Replacements in an antibody Fv against flagellar protein FliT

The target was the flagellar protein FliT from Candidatus Accumulibacter. Its site was mostly helical and mixed hydrophobic side chains with acidic and basic ones.

Target sequence: MSSLLPDLEKLLAISEAMLSAAGVADWEALASHEAERRAVAEQLPDLLNSGLSATAQERARILIEACLRCDARIHPLVLARQNELRVVLREARPGA

Starting antibody Fv: VH: QITLKESGPTLVKPTQTLTLTCTVSGFYLSIHGIHWIRQPPGKALEWLGVIYSEISKEYNAAFMSRLTITKDNSKNQVVLTMNNMDPVDTATYYCARRQGKRKSLKYWGQGTLVTVSS VL: DIQMTQSPSSLSASVGDRVTITCKASQDISNYLAWYQQKPGKAPKLLIYDADNLETGVPDRFSGSGYGTDFTFTISSLQPEDIATYFCQQGYSYPWTFGQGTKLEIK

Structure prediction before any mutation:
Amino acid sequence: MSSLLPDLEKLLAISEAMLSAAGVADWEALASHEAERRAVAEQLPDLLNSGLSATAQERARILIEACLRCDARIHPLVLARQNELRVVLREARPGA
Amino acid sequence: QITLKESGPTLVKPTQTLTLTCTVSGFYLSIHGIHWIRQPPGKALEWLGVIYSEISKEYNAAFMSRLTITKDNSKNQVVLTMNNMDPVDTATYYCARRQGKRKSLKYWGQGTLVTVSS
Amino acid sequence: DIQMTQSPSSLSASVGDRVTITCKASQDISNYLAWYQQKPGKAPKLLIYDADNLETGVPDRFSGSGYGTDFTFTISSLQPEDIATYFCQQGYSYPWTFGQGTKLEIK
Repeated sequence: MSSLLPDLEKLLAISEAMLSAAGVADWEALASHEAERRAVAEQLPDLLNSGLSATAQERARILIEACLRCDARIHPLVLARQNELRVVLREARPGA
Repeated sequence: QITLKESGPTLVKPTQTLTLTCTVSGFYLSIHGIHWIRQPPGKALEWLGVIYSEISKEYNAAFMSRLTITKDNSKNQVVLTMNNMDPVDTATYYCARRQGKRKSLKYWGQGTLVTVSS
Repeated sequence: DIQMTQSPSSLSASVGDRVTITCKASQDISNYLAWYQQKPGKAPKLLIYDADNLETGVPDRFSGSGYGTDFTFTISSLQPEDIATYFCQQGYSYPWTFGQGTKLEIK
């Protein structure tokens, strides 16, 4: 018995766990949470076919926007890590 | 109703970069994965990749050195960029979406033929 | 990558005939196999998902079966509008891969 709103709430909870993992540089936990989030996202029903009331549609939009805000905060942390690795590798290379 | 539509150039010269846009409507792009598939004339379909978010993507290893897929949820758009095009990349390019947890593609764009020629 | 091999590559049959197309996976893919119909100049149309489930709006003369590596697609009574190319797709693992297709013609 799946429904859109509980699945979106689960998606947000996982997104918050991802942000927490990225914030403490736990990249293994981040990857594990990302895999879990993808699995939940793949099970979501089509929103337009769900028969949601206007109130429930607004709640769904709010949850989706919260997930996007988590991604917006996670993305620069991942990019900063990648840039940090490039700097370290350049400094360690002989003759570079 | 759920729609996907590919747009972009139909002719590209060898070595140039292809940019295709998939514009979607009828669903929340932010919570659904969008797949890219191509079909060379008279040949089998080739899966290129999927994007759920900027931190959740998969690429076919055969293309990943020159393929980038990005997503702009505010514009309902997914963008495919493929560098260093070659005549063997001539194909019809599709974007597509799953229905729920099914491991198949129910919703397809009409496709766009990209010809790579001198 | 998982290879999907279809048989036959082409097929000619009469209206009313039973048509059978097979698809073999290079490894066990459980039931994660789909069948598509494609007409010239059109996008693929999903007919069957998860090996044996008929997609909504697809006529019941179409069916599928199989598990593991060997899969079968059947049209029980061929109709004129069934002229198309048919192909399978595995969804077990990325990259998703497709069979080369079977071109179906009416005699």

All structures and outcomes here were computed, and none was measured in an experiment. Numbering runs sequentially along each chain. Antibody residues are marked heavy or light, and unmarked residues belong to FliT.

At the start, the first heavy-chain binding loop, CDR-H1, lay against Leu11, Leu44, Ile64 and Leu68. CDR-H2 reached from Glu34, Arg38 and Glu42 across to Met18, Ile74 and His75, while CDR-H3 met Glu42, Gln43 and Asp46. Each trial was made from, and compared with, the best design so far, called the baseline.

1. Heavy Ile55 to Lys was paired with heavy Gly100 to Asn. The CDR-H2 isoleucine had rested against Met18 and Ile74, and the CDR-H3 glycine had grazed Glu42 and Leu44. The variant scored far below the baseline. It could not be placed reliably on FliT. A charge in a hydrophobic contact may have been costly, but the two effects were not separated.

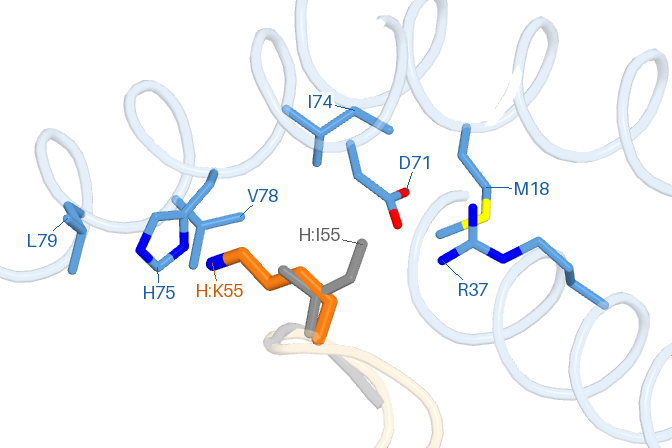
Heavy Ile55 to Lys, overlaid on the baseline pose near Met18 and Ile74, with the old side chain gray, the new one orange and target residues blue. These views use one predicted model apiece and draw its polar contacts as dashes; a bond that most other predictions lack is treated as absent in the text.

2. Heavy Ile55 to Thr came with heavy Tyr107 to Gln, altering the contact with Met18 and Ile74 and a CDR-H3 hydrogen bond to Asp46. This pair scored below the baseline. Its pose was uncertain. Threonine is branched like isoleucine but smaller and more polar, so it may have covered the hydrophobic surface less well, though the glutamine could also have contributed.

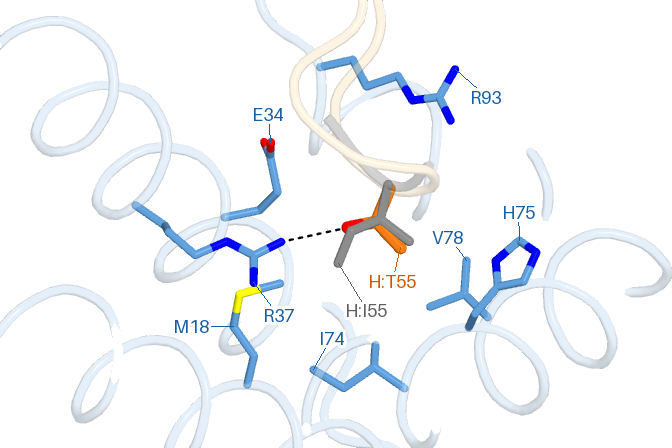
Heavy Ile55 to Thr, with Met18, Glu34 and Ile74.

3. Heavy Tyr52 to Asn was combined with heavy Gly100 to Tyr. The CDR-H2 tyrosine had lain against Arg38 and Glu42 and hydrogen-bonded to the latter, whereas the glycine had hardly met FliT. The result scored below the baseline. Without a dependable pose, the cost of removing one ring could not be told from that of adding another.

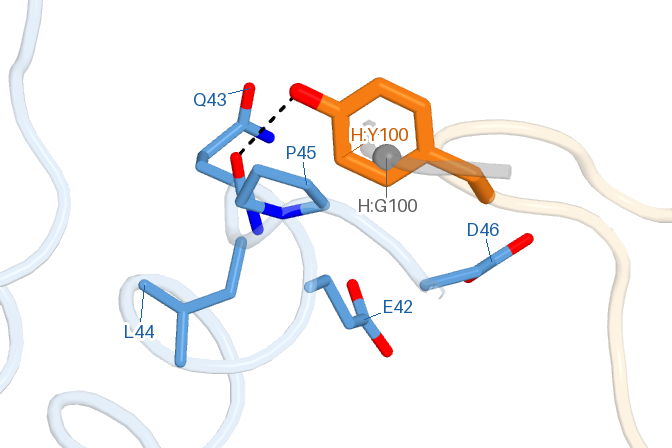
Heavy Gly100 to Tyr, beside the stretch from Glu42 to Asp46.

4. Heavy Tyr52 to Arg changed only the ring that touched Arg38 and Glu42. It scored below the baseline, and no trustworthy pose emerged. Arginine might have been repelled by Arg38, but loss of the aromatic surface would fit both this result and the previous one.

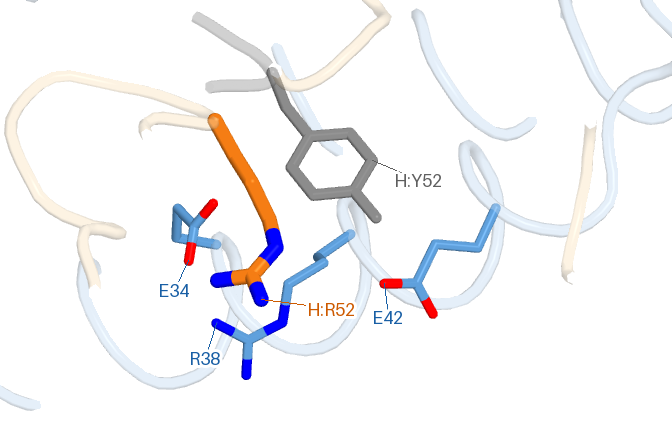
Heavy Tyr52 to Arg, with Glu34, Arg38 and Glu42.

5. Heavy Phe27 to Ile and heavy His32 to Gly were made together in CDR-H1. The phenylalanine had brushed Leu48, and the histidine had brushed Leu44, Pro45 and Asp46. The variant scored about level with the baseline and was not kept. In a shifted pose, heavy Ile27 met Ile64, Glu65 and Leu68, heavy Gly32 had no lasting contact, and heavy Ser30 left Leu68. Gains and losses may have cancelled.

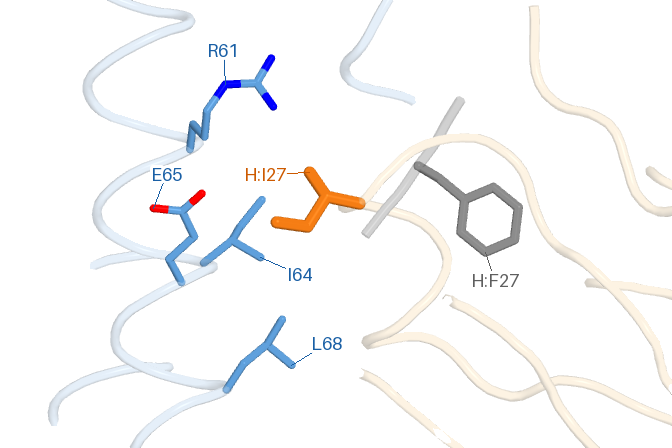
Heavy Phe27 to Ile near Ile64, Glu65 and Leu68, with the old binder overlaid on the new pose.

6. Heavy Tyr107 to Thr shortened the CDR-H3 side chain that had hydrogen-bonded to Asp46. It scored above the baseline and was carried forward. The threonine made no persistent contact with FliT, so the contacts did not explain the gain. The tyrosine's hydrogen bond was apparently dispensable.

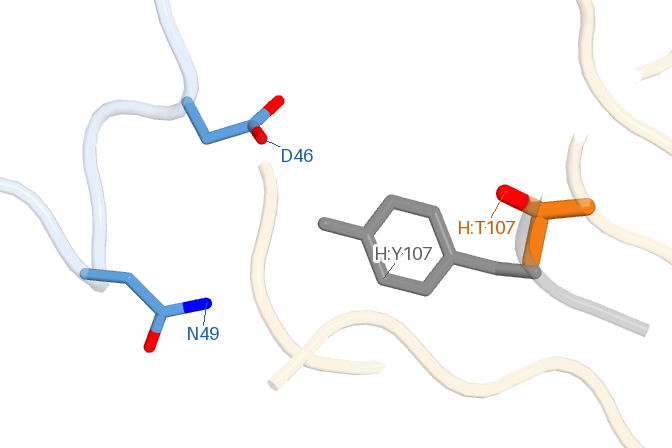
Heavy Tyr107 to Thr, with Asp46 and Asn49.

7. Heavy Ser30 to Ile and heavy Ile31 to Phe enlarged neighbouring CDR-H1 residues. The serine had touched Leu68, and the isoleucine had sat against Leu11, Leu44 and Ile64. Together they scored far above the baseline, and both were kept. The pose moved, setting heavy Ile30 against Arg37, Cys67, Leu68 and Asp71, and heavy Phe31 against Leu11, Ala41, Leu44 and Cys67. Heavy Ile55 reached Leu30 and Ala31, and heavy Ser53 gained a hydrogen bond to Glu34, while heavy Tyr52 left Glu42 and heavy Glu54 left His75. The larger hydrophobic side chains probably filled the surface between the helices better, although neither could be credited alone.

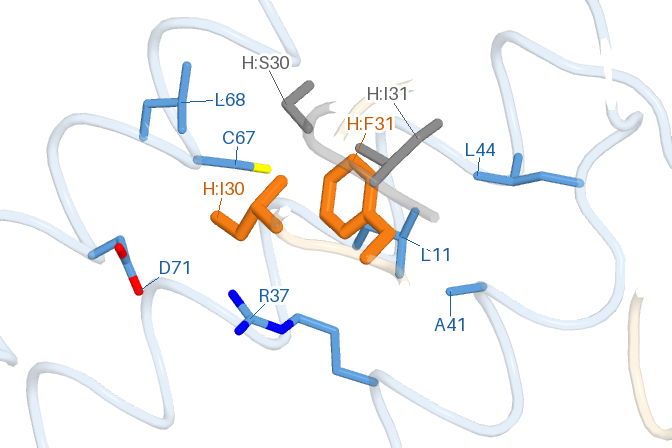
Heavy Ser30 to Ile and heavy Ile31 to Phe, among Leu11, Arg37, Leu44, Cys67 and Leu68.

8. Heavy Ser53 to Ala removed the hydroxyl from a CDR-H2 residue that both touched and hydrogen-bonded to Glu34. The variant scored above the baseline and took its place. Alanine stayed against Glu34, while heavy Glu54 gained a backbone hydrogen bond to Glu34 and returned to His75 with a hydrogen bond there too. A salt bridge from heavy Lys106 to Asp46 was lost. Giving up the hydroxyl may have let Glu34 settle against the loop's backbone.

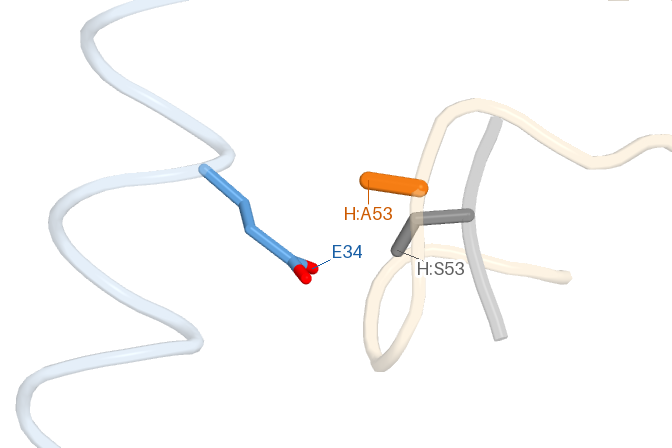
Heavy Ser53 to Ala, beside Glu34.

9. Heavy Ile55 to Asn changed a residue that now lay against Leu30, Ala31 and Glu34, with a backbone hydrogen bond to Glu34. It scored far below the baseline. No reliable pose was found. Asparagine is similar in size but polar, which suggested a need for hydrophobic character here, in keeping with the earlier lysine and threonine variants.

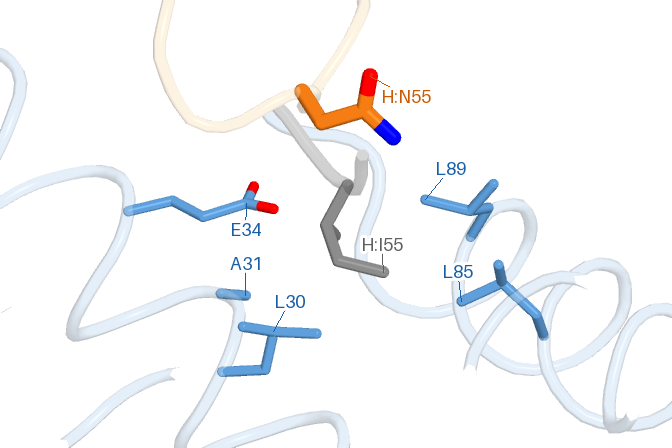
Heavy Ile55 to Asn, overlaid on the baseline pose near Leu30, Ala31, Glu34 and Leu85.

10. Heavy Ile30 to Asp was joined by heavy Ser56 to Asp. The isoleucine had contacted Arg37, Cys67, Leu68 and Asp71, and the CDR-H2 serine had hydrogen-bonded to Glu34 through backbone and side chain. The pair scored far below the baseline. In an altered pose, heavy Asp30 only skimmed Leu68, and heavy Asp56 formed a salt bridge with Arg38 but sat close to the negative Glu34. Heavy Glu54 lost its hydrogen bonds to Glu34 and His75. Lost packing and charge repulsion probably outweighed the contacts that heavy Tyr52 and heavy Arg98 regained with Glu42.

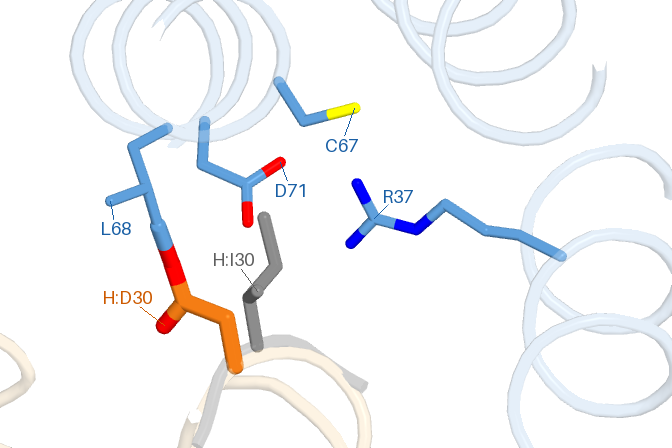
Heavy Ile30 to Asp, with Arg37, Cys67, Leu68 and Asp71.

11. Heavy Arg98 to Lys exchanged one positive side chain for another in CDR-H3, where the arginine had been close to the similarly charged Arg38. It scored about the same as the baseline and was set aside. Lysine formed a salt bridge with Glu42 but remained near Arg38, which heavy Lys103 now also approached. Repulsion may have offset the new attraction.

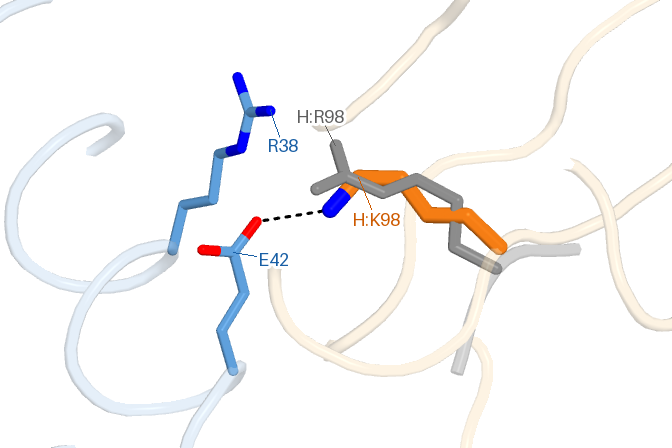
Heavy Arg98 to Lys, with Arg38 and Glu42.

12. Heavy Glu54 to Tyr was tried together with heavy Arg98 to Lys. The CDR-H2 glutamate had touched His75 and Val78, with hydrogen bonds to His75 and, through its backbone, Glu34. The arginine had been near Arg38. This combination scored above the baseline, and both replacements were carried forward. Tyrosine preserved the glutamate's contacts, spread onto Asp71 and Ile74, and hydrogen-bonded to Asp71, which the framework residue heavy Asn73 now also rested against. Heavy Lys98 paired with Glu42. Since lysine alone had changed little, the gain probably came from the ring's wider coverage of the helix, perhaps helped by the lysine.

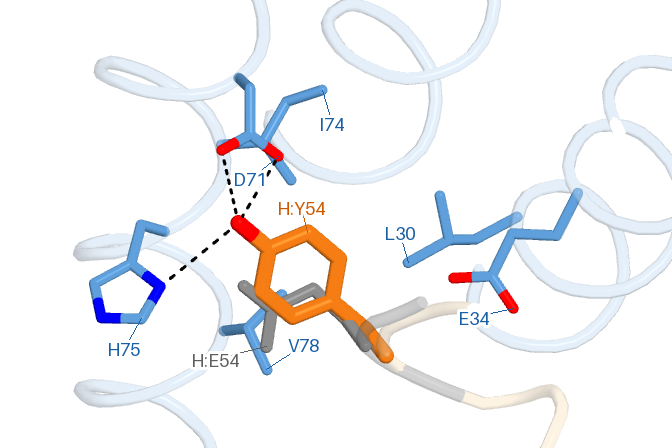
Heavy Glu54 to Tyr, with Glu34, Asp71, Ile74, His75 and Val78.

13. Heavy Lys106 to Ala removed a CDR-H3 charge that by now only grazed Asp46. The variant scored on a par with the baseline, which stayed in place. Alanine had no stable contact with FliT, suggesting that the lysine had contributed little.

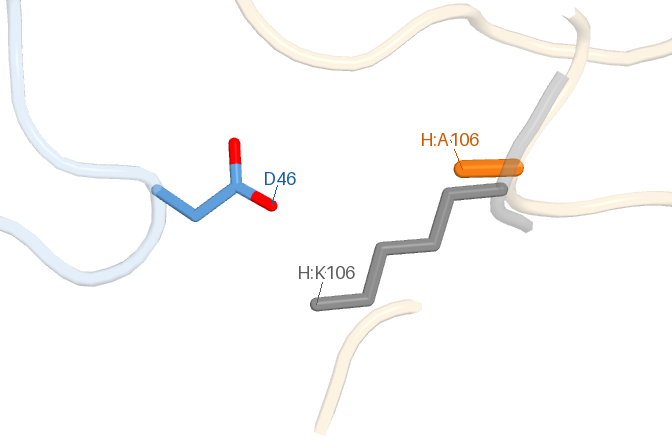
Heavy Lys106 to Ala, with Asp46.

14. Heavy Tyr54 to His accompanied heavy Gly100 to Lys. The tyrosine had covered Asp71, Ile74, His75 and Val78, while the glycine had just reached Glu42. The pair scored about level with the baseline and was not adopted. Histidine covered the same residues but lacked the hydrogen bond to His75. Lysine lay against Glu42 and hydrogen-bonded to the backbone of Ala41 and Leu44. Either ring may have suited the site, or the lysine may have made up for a small loss.

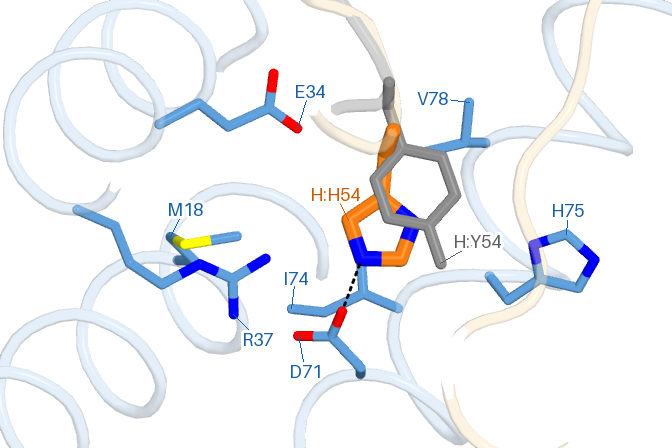
Heavy Tyr54 to His, with Glu34, Asp71, Ile74, His75 and Val78.

15. Heavy Ala53 to Ser restored the hydroxyl where alanine had rested against Glu34. It scored below the baseline. Serine again hydrogen-bonded to Glu34, but the pose shifted, heavy Tyr54 and heavy Ile55 lost their backbone hydrogen bonds to that residue, and heavy Tyr54 left Ile74. As in trial 8, the hydroxyl seemed to compete with the loop's backbone for the same partner.

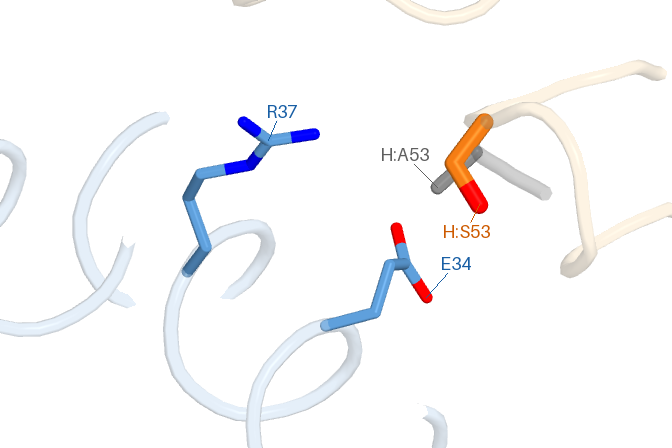
Heavy Ala53 to Ser, with Glu34 and Arg37.

16. Heavy Lys103 to Arg altered a CDR-H3 residue with no regular partner on FliT. It scored much like the baseline and was not retained. Arginine made only glancing contact with Ala96 at the end of the target chain, probably too little to matter.

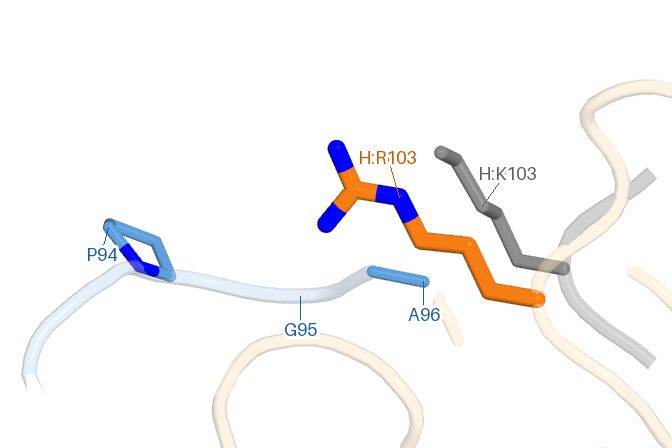
Heavy Lys103 to Arg, near Pro94, Gly95 and Ala96.

17. Heavy Arg97 to His and heavy Lys101 to Arg were combined in CDR-H3. The original arginine had formed a salt bridge with Asp46, and the lysine had leaned on Glu42. The variant scored about even with the baseline, which was kept. Heavy Arg101 maintained the Glu42 contact, while heavy His97 scarcely reached Asp46. Heavy His32 took over from heavy Gln99 in touching Asp46, which may have softened the loss of the salt bridge.

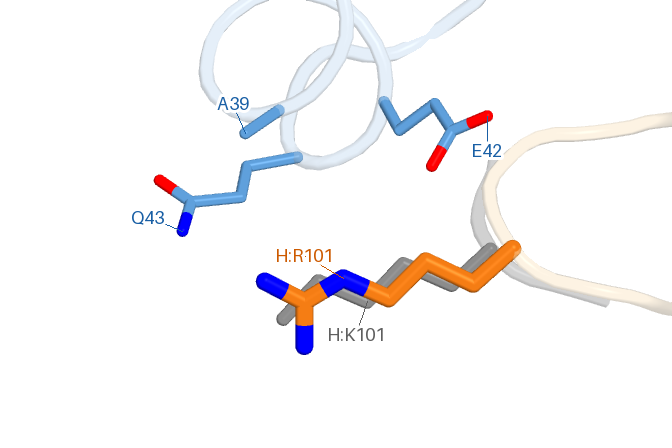
Heavy Lys101 to Arg, with Ala39, Glu42 and Gln43.

18. Heavy Phe31 to Glu was paired with heavy Ala53 to Asn. The phenylalanine had nestled among Leu11, Ala41, Leu44, Ile64 and Cys67, and the alanine had touched Glu34. The result scored far below the baseline. Glutamate left the hydrophobic patch for Arg37 and Arg38, forming a salt bridge with Arg37, while asparagine stayed against Glu34. Uncovering the patch was the likely cost, though a larger polar residue at heavy position 53 may have added to it.

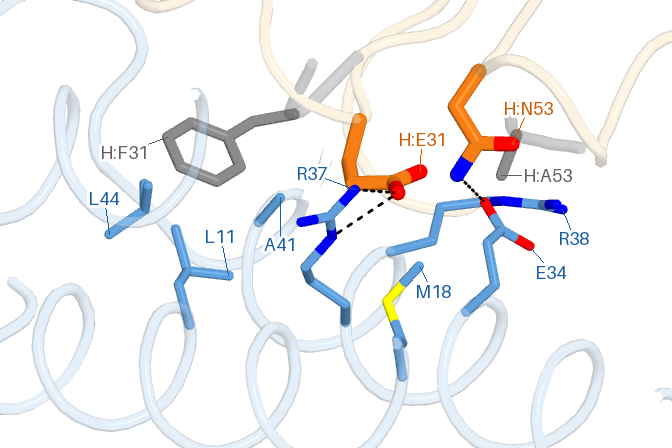
Heavy Phe31 to Glu and heavy Ala53 to Asn, with Leu11, Glu34, Arg37, Arg38 and Leu44.

The best design overall came from trial 12 and scored far above the start, with a confidently predicted interface. Its heavy chain carried Ser30 to Ile, Ile31 to Phe, Ser53 to Ala, Glu54 to Tyr, Arg98 to Lys and Tyr107 to Thr.

Final antibody Fv: VH: QITLKESGPTLVKPTQTLTLTCTVSGFYLIFHGIHWIRQPPGKALEWLGVIYAYISKEYNAAFMSRLTITKDNSKNQVVLTMNNMDPVDTATYYCARKQGKRKSLKTWGQGTLVTVSS VL: DIQMTQSPSSLSASVGDRVTITCKASQDISNYLAWYQQKPGKAPKLLIYDADNLETGVPDRFSGSGYGTDFTFTISSLQPEDIATYFCQQGYSYPWTFGQGTKLEIK

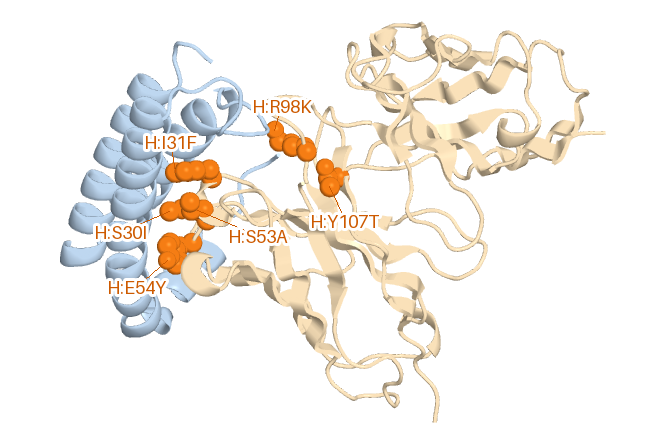
The whole final complex, with FliT pale blue, the antibody pale orange and side chains that differ from the start as orange spheres.

Against FliT, the predictions favoured an interface carried by CDR-H1 and CDR-H2, with the light chain adding only light Tyr94 against Ala96. In CDR-H1, they favoured bulky hydrophobic residues as a pair: heavy Ile30 by Cys67 and Leu68, and heavy Phe31 in the patch around Leu11 and Leu44.

In CDR-H2, they favoured a ring at heavy position 54 along the helix from Asp71 to Val78, and hydrophobic heavy Ile55 against Leu30, Ala31 and Leu85. A small, nonpolar heavy Ala53 appeared to let the backbone of heavy positions 54 to 56 engage Glu34. Heavy Tyr52, beside Arg38, fared better than the alternatives tried. CDR-H3 offered positive side chains to Glu42 and Asp46 but tolerated several replacements, and threonine was preferred to tyrosine at heavy position 107.

The predictions disfavoured variants with acidic residues at heavy positions 30, 31 or 56, although each was tried only in a pair, and those with polar residues at heavy positions 53 or 55. A new salt bridge or hydrogen bond did not pay when it came at the expense of hydrophobic packing or the backbone's hold on Glu34.